The target was Radial spoke head 14 homolog.

Target sequence: GAKGIVSSGLIPLLVRKLHREEENIQEILLDTLAACLQEDATEALNSRVVPFLKEKLLSPNDNIRCKAARTLIAVSIPLEGKKQMWRHDVIPILVHLLRDPVEEVKANAAGALMYATVTTEGKYAALDADAIHSLLRLLASSLQKARLNAIKALTMLAEAPEGRRILRAHVHALRVLEVGDPSKTVQRAAQVAIKVIEWKP

Starting minibinder sequence: MTKEQLDQEALDFVNETRKLVKEIEKRREESGDDDPDWQLPPPLNQGIDKMSDEEALELFKNEVFDYLPLALQAWASGEYDDD

This is the structural model for those sequences.
């Protein structure tokens, strides 16, 4: 499985094969890569995976965009991945994908953003790209994962004063989820987001 | 996740928080503005950039993790939320 691929040093070969294959094979390889990167992303990060995924975020193929964004969630977990996402200007593209026509692409973009905005550079790149307004729209998504990831990304952006200033006018959207979302996990995440946004000295 | 990995993730988060505090202070100085929104919420406004790593880890373990979303901290540490 994924652990076997990682322990056998096959990730660089997987990334090279990904570059050479047709889209239907790329879809399969992206799923495998995402699983492997949750175990260890180091070899992929050393094999130019971030620039490749950046290009695939712009693919006209919905499945490729979706799987590229999902793979970037795994890439963004380690600090080096967060740094490469900022360095390669991936964050503005992810913010653009928050308005993608495909709901799962939006959810995966928000997931990658919540990790990428842990860093100072990532927070300000997302704020500068106007991520907050697109994330706020995602709170109305029918997909629980999209609502949850959006709340978590908004919470990370609310750590910055510039984010809190914008979000203070929009707390009502989070209160709707805090009281009425069918998911208790979403309710709790909304509660925490509100505490961060409304904090006063 | 081993204890060593968890300790390293917590320290990485502390260092990212220190960097954030310094950047916000820089932006406040450049703006010339005393808006209360420039102040970070406690415990982040308690001098984390000036305390030892051990003190900062204790602060995060006991105060910031309870204040910030724990699910997001676990997510940042490499766990996906699929509950």
């Amino acid at each position: 499985g994924a652990k076997g691929i990682v322990s056998s040093g096959l990730i660089p070969l997987l990334v090279r094969k990904l570059h050479r294959e047709e889209e239907n094979i790329q879809e399969i390889l992206l799923d495998t890569l995402a699983a492997c990167l949750q175990e260890d992303a180091t070899e992929a990060l050393n094999s130019r995976v971030v620039p490749f995924l950046k290009e695939k975020l712009l693919s006209p193929n919905d499945n490729i965009r979706c799987k590229a964004a999902r793979t970037l969630i795994a890439v963004s977990i380690p600090l080096e991945g967060k740094k490469q996402m900022w360095r390669h200007d991936v964050i503005p593209i992810l913010v653009h994908l928050l308005r993608d026509p495909v709901e799962e692409v939006k959810a995966n973009a928000a997931g990658a953003l919540m990790y990428a905005t842990v860093t100072t550079e990532g927070k300000y790149a997302a704020l500068d790209a106007d991520a907050i307004h697109s994330l706020l729209r995602l709170l109305a998504s029918s997909l629980q994962k999209a609502r949850l990831n959006a709340i978590k990304a908004l919470t990370m952006l609310a750590e910055a004063p510039e984010g809190r200033r914008i979000l203070r006018a929009h707390v009502h959207a989070l209160r709707v989820l805090e009281v009425g979302d069918p998911s208790k996990t979403v309710q709790r995440a909304a509660q925490v987001a509100i505490k961060v946004i409304e904090w006063k000295p | 996740m081993t204890k060593e990995q968890l300790d390293q993730e917590a320290l990485d988060f502390v260092n990212e928080t220190r960097k954030l505090v310094k950047e916000i202070e820089k932006r406040r100085e450049e703006s010339g503005d005393d808006d209360p929104d420039w102040q970070l919420p406690p415990p982040l406004n308690q001098g984390i950039d000036k305390m030892s790593d051990e003190e900062a880890l204790e602060l995060f373990k006991n105060e910031v993790f309870d204040y910030l979303p724990l699910a997001l901290q676990a997510w940042a540490s490499g766990e996906y939320d699929d509950d």

Nothing was measured in the laboratory; all structures and effects on binding were computed predictions.

## Trial 1: Y67F and W75Y

With Y67F and W75Y present, the binder's predicted hold on the target stayed about the same. Binder Y67, in a loop, had only grazed target V192 and V196, and F67 made no lasting contact. In helix 3, Y75 brushed target I77 and Y115, whereas W75 had lacked a steady partner. The starting design remained the parent.

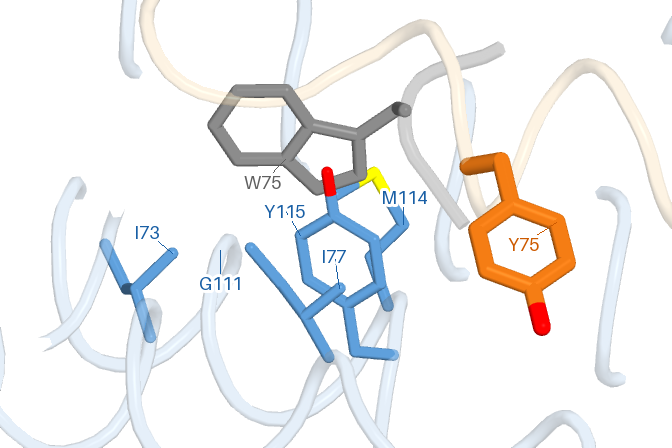
W75Y near target I77, M114 and Y115, with the old side chain in gray, the new one in orange and target residues in blue. Each close-up shows one of several predicted models, with close polar atoms joined by dashes; the text counts only contacts that most of the models share.

## Trial 2: P42L and P69I

Once P42L and P69I were introduced, the design became a weaker binder in the model. Binder L42 lay against target W199 as proline had, and position 69 stayed clear of the target. Elsewhere, binder Y80 reached target N149, but binder D37 lost its salt bridge to target R165. Removing prolines may have loosened the loops; neither mutation was kept.

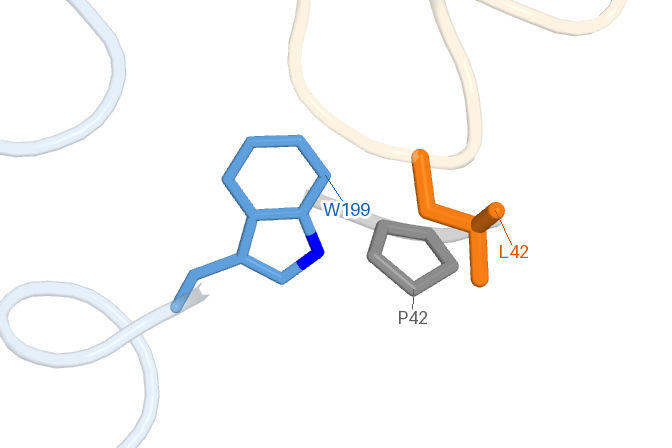
P42L beside target W199.

## Trial 3: F13H

F13H rendered the binder far more potent in predicted binding. In helix 1, phenylalanine had only skimmed target V118, whereas histidine settled against it. The binder shifted: its E9 formed a salt bridge with target K82, and its W38 and P41 met target R165 and E159, respectively. The smaller, more polar ring probably allowed better seating across the interface. This variant became the parent.

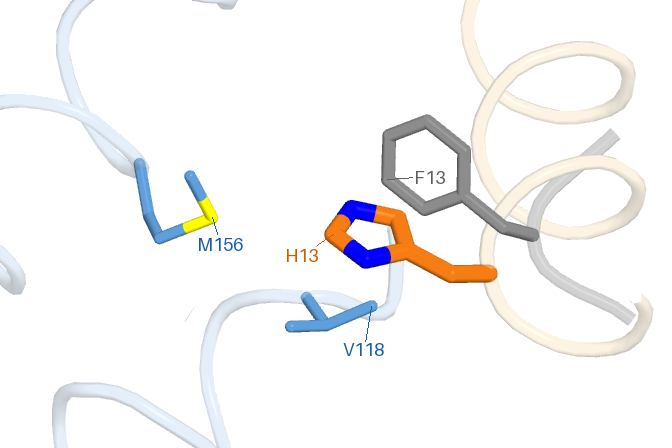
F13H with target V118 and M156.

## Trial 4: Y67L

Relative to the parent, Y67L made the design a poorer binder in the prediction. In the new parent, binder Y67 nestled among target T155, M156, E159, V192 and V196 and hydrogen-bonded to E159. Leucine reached only the valines, suggesting that the ring's reach and its hydroxyl now mattered. Tyrosine was retained.

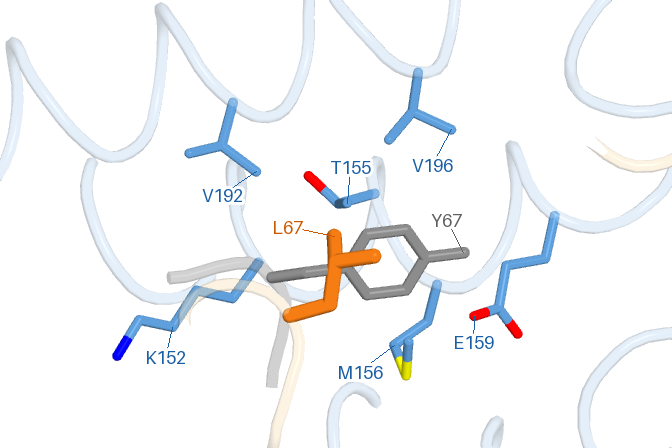
Y67L among target T155, M156, E159, V192 and V196.

## Trial 5: H13F and L59W

Upon H13F and L59W, the complex was predicted to form far less readily. The variant could not be placed reliably on the target, so its contacts were unknown. H13F undid the earlier gain at target V118, while tryptophan at position 59, a helix 2 site away from the interface, may have added strain. The parent stood.

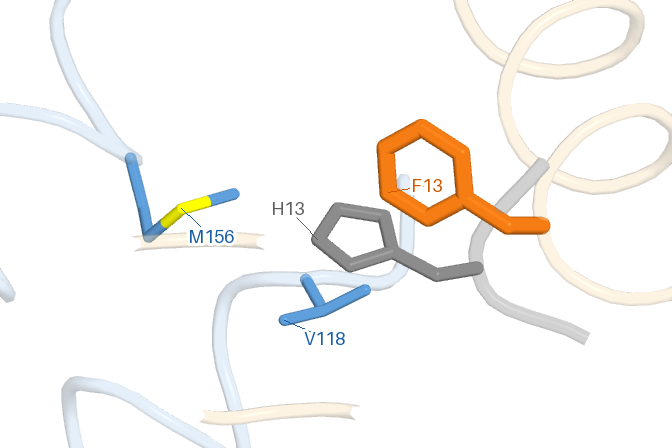
H13F with target V118 and M156.

## Trial 6: L40A and L59W

After L40A and L59W, the modelled binder held on far more loosely than the parent. Binder L40 had lightly touched target E159, R164 and W199; alanine no longer reached E159, and W59 found no partner. Binder P36, P41 and L70 lost their respective contacts with target P201, V196 and K152. Either mutation could have disturbed the binder's own packing, and both were discarded.

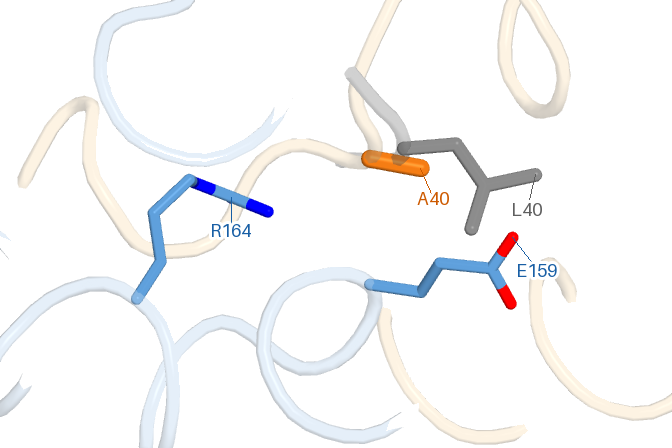
L40A near target E159 and R164.

## Trial 7: L20W and Q73K

With L20W and Q73K in place, the predicted grip loosened. Binder L20, in helix 1, had rested on target K123 and E159; tryptophan spread over T120, K123, Y124, A160 and P161. The binder shifted, moving its H13 from target V118 toward I77, P78 and L79 and breaking the bridge from its E9 to target K82. Binder K73 also lost glutamine's faint contact with target K152, perhaps through charge repulsion. The larger ring may have displaced a well-seated helix. Neither mutation was kept.

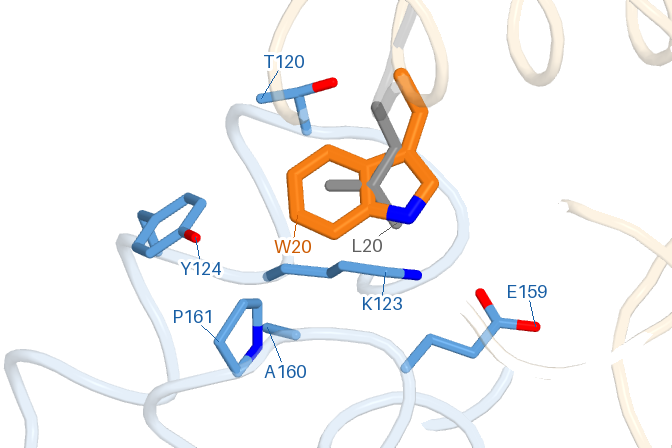
L20W against target T120, K123, Y124 and P161.

## Trial 8: L20V and R27S

Once L20V and R27S were introduced, the design became a far weaker predicted binder. No dependable arrangement of the complex emerged. In the parent, L20 touched target K123 and E159, while R27 lay on target Y124 and paired with E162. Shortening both and removing the charge plausibly left helix 1 poorly anchored. The parent was unchanged.

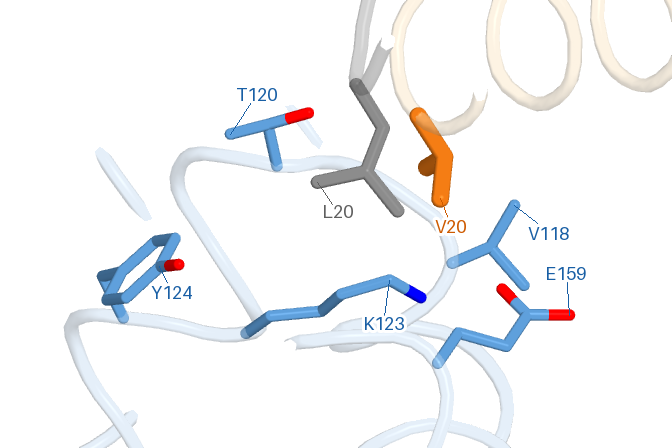
L20V near target T120, K123 and E159.

## Trial 9: D66E and L70D

D66E and L70D rendered the binder more potent at binding in the model. Binder E66 preserved the salt bridge to target R188 and reached V192, although a backbone hydrogen bond to target K152 disappeared. In helix 3, L70 had merely leaned on K152; D70 formed a salt bridge with it, and its backbone hydrogen-bonded to target Y115. Acidic side chains appeared to suit this basic patch, though neither mutation was tested alone. Both entered the parent.

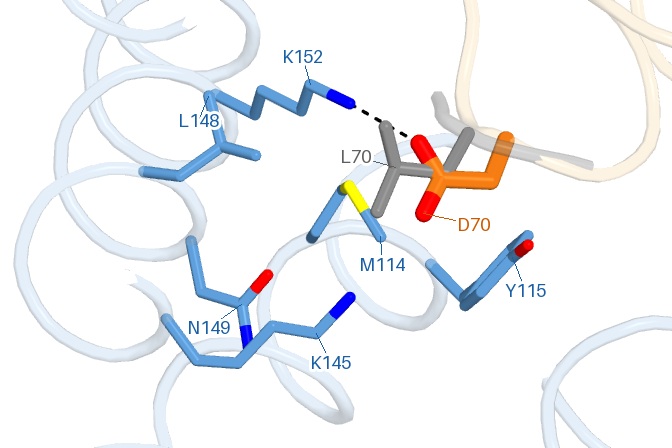
L70D near target Y115, N149 and K152.

## Trial 10: E16S

Compared with the parent, E16S gave a roughly equivalent predicted binder. Binder E16 had packed against target L79 and T119, close to the like charge of E121; serine touched target V118 instead. Relief of repulsion may have offset lost packing. The parent kept E16.

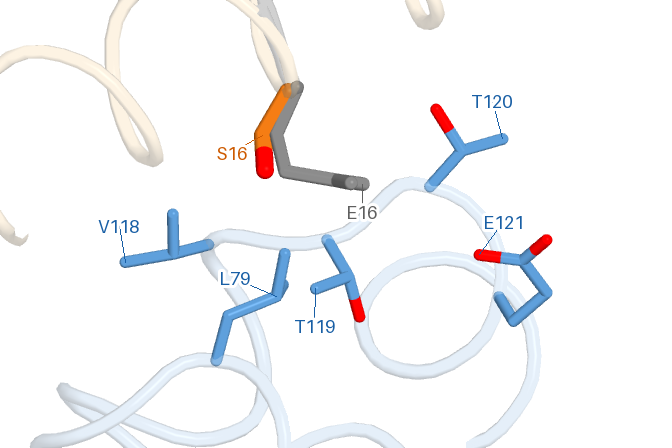
E16S among target L79, V118, T119 and E121.

## Trial 11: Q39E

Upon Q39E, the modelled complex formed less readily. This loop residue kept its backbone hydrogen bond to target R164 but moved from target W199 to P201. Binder P41 and L44 gained contacts, yet binder D37 lost its salt bridge to R164, and binder E23 left target Y124. Another negative charge may have rearranged an already acidic loop. Q39 stayed.

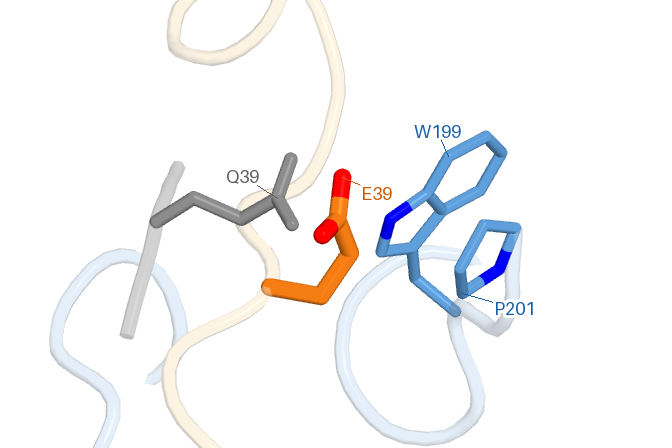
Q39E beside target W199 and P201.

## Trial 12: E16L and L40P

After E16L and L40P, the binder was expected to hold on more loosely than the parent. Binder L16 still met target L79 and T119, without the charge conflict, and P40 exchanged packing on target E159 for a backbone hydrogen bond to W199. However, binder M1 and E9 lost contacts along target I77 to L79, which may have outweighed the local gains. Both mutations were dropped.

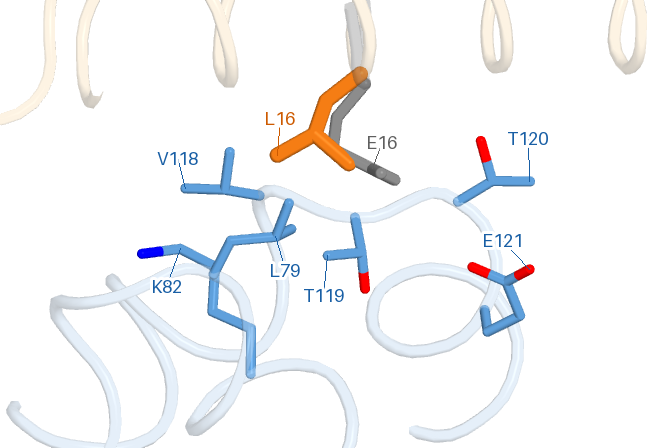
E16L among target L79, T119 and E121.

## Trial 13: Q39E and V64N

With Q39E and V64N present, the predicted hold loosened sharply. The variant had no reliable placement on the target. Q39E alone had cost less, implicating V64N or the combination. Since binder V64, in helix 2, had no lasting target contact, polar asparagine may have unsettled the binder's own fold. The parent stood.

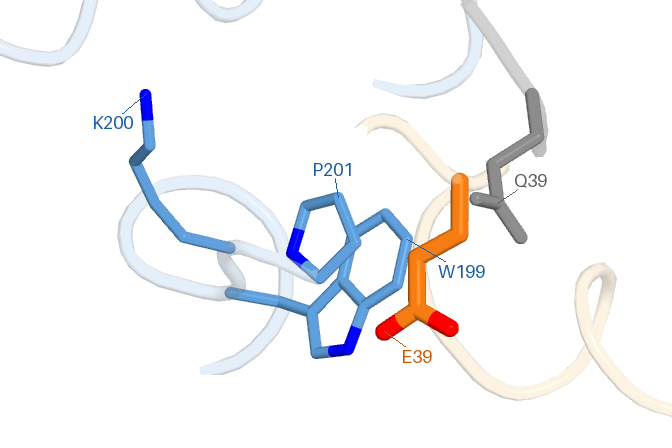
Q39E near target W199, K200 and P201, with the variant superimposed on the parent's pose.

## Trial 14: I24M and P42M

Once I24M and P42M were introduced, predicted binding weakened. The methionines kept the original partners, target P161 and W199 respectively. Binder D37 lost its salt bridge to target R164, but packing was gained elsewhere, so the contacts did not clearly explain the decline. Neither mutation was retained.

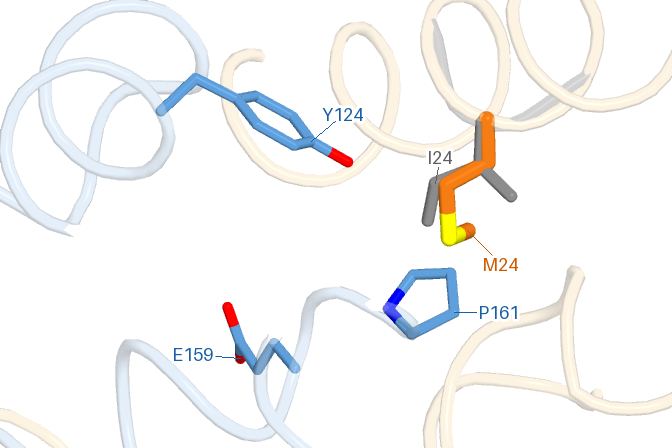
I24M near target Y124, E159 and P161.

## Trial 15: R27H and Y67F

R27H and Y67F rendered the binder less potent in computed binding. Binder H27 lost arginine's packing on target Y124 and its salt bridge to E162. Binder F67 kept only target V192 and V196 and lacked the hydroxyl that bonded to E159. Either loss could have mattered; the tolerance of Y67F in trial 1 dated from before tyrosine was fully engaged. The parent was unchanged.

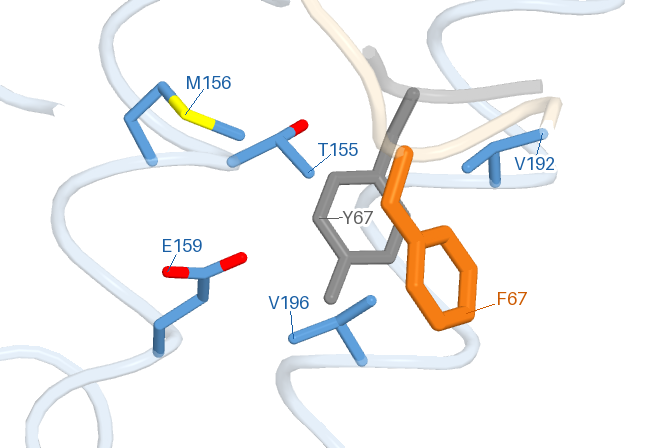
Y67F among target T155, M156, E159, V192 and V196.

## Trial 16: A71S

Relative to the parent, A71S made an about equally good binder in the prediction. In helix 3, serine preserved the backbone hydrogen bond to target Y115 but gave up alanine's packing on target I77 and Y115. That packing seemed dispensable, but the mutation was not carried forward.

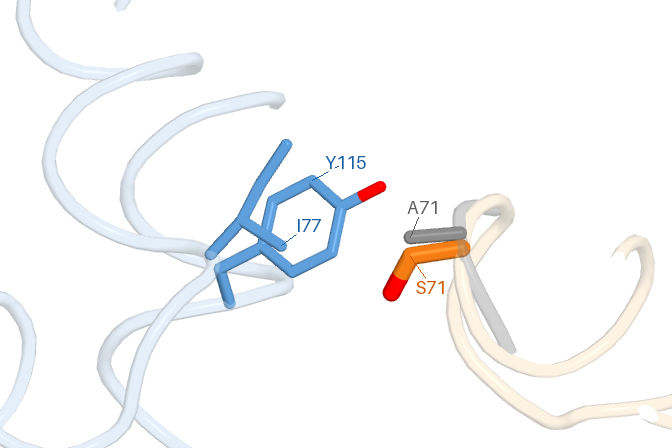
A71S beside target I77 and Y115.

## What the predictions favored

The best design carried F13H, D66E and L70D, and was predicted to bind far better than the start, with a confidently modelled interface.

Final sequence: MTKEQLDQEALDHVNETRKLVKEIEKRREESGDDDPDWQLPPPLNQGIDKMSDEEALELFKNEVFEYLPDALQAWASGEYDDD

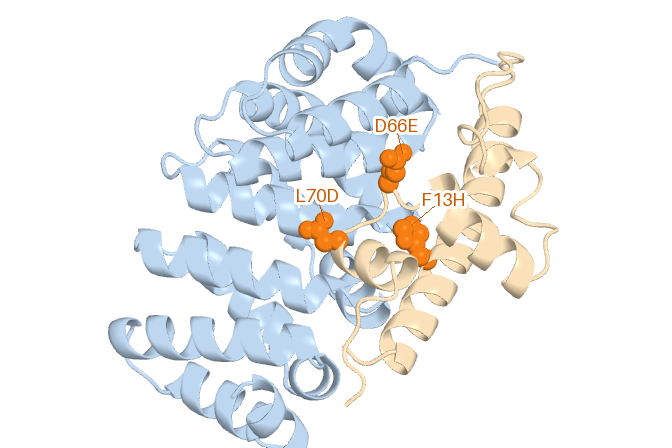
The final complex, with the target in pale blue, the binder in pale orange and the side chains changed from the start as orange spheres.

Along binder helix 1, the predictions favored histidine over phenylalanine at 13 against target V118, a medium-sized leucine at 20 against target K123, and a long, basic arginine at 27 for target Y124 and E162. Further along, they favored tyrosine at 67, bonded to target E159, flanked by acids at 66 and 70 for target R188 and K152. The intervening binder loop did best unchanged, with D37 facing target R164, R165 and R168, and neutral Q39 and rigid P42 on target W199.

The predictions argued against leucine at binder position 67 and an acid at 39. Less certainly, because the mutations came in pairs, they disfavored resizing binder L20, shortening R27, replacing loop prolines or L40, and altering L59 or V64, hydrophobic residues that may have supported the interface without touching the target.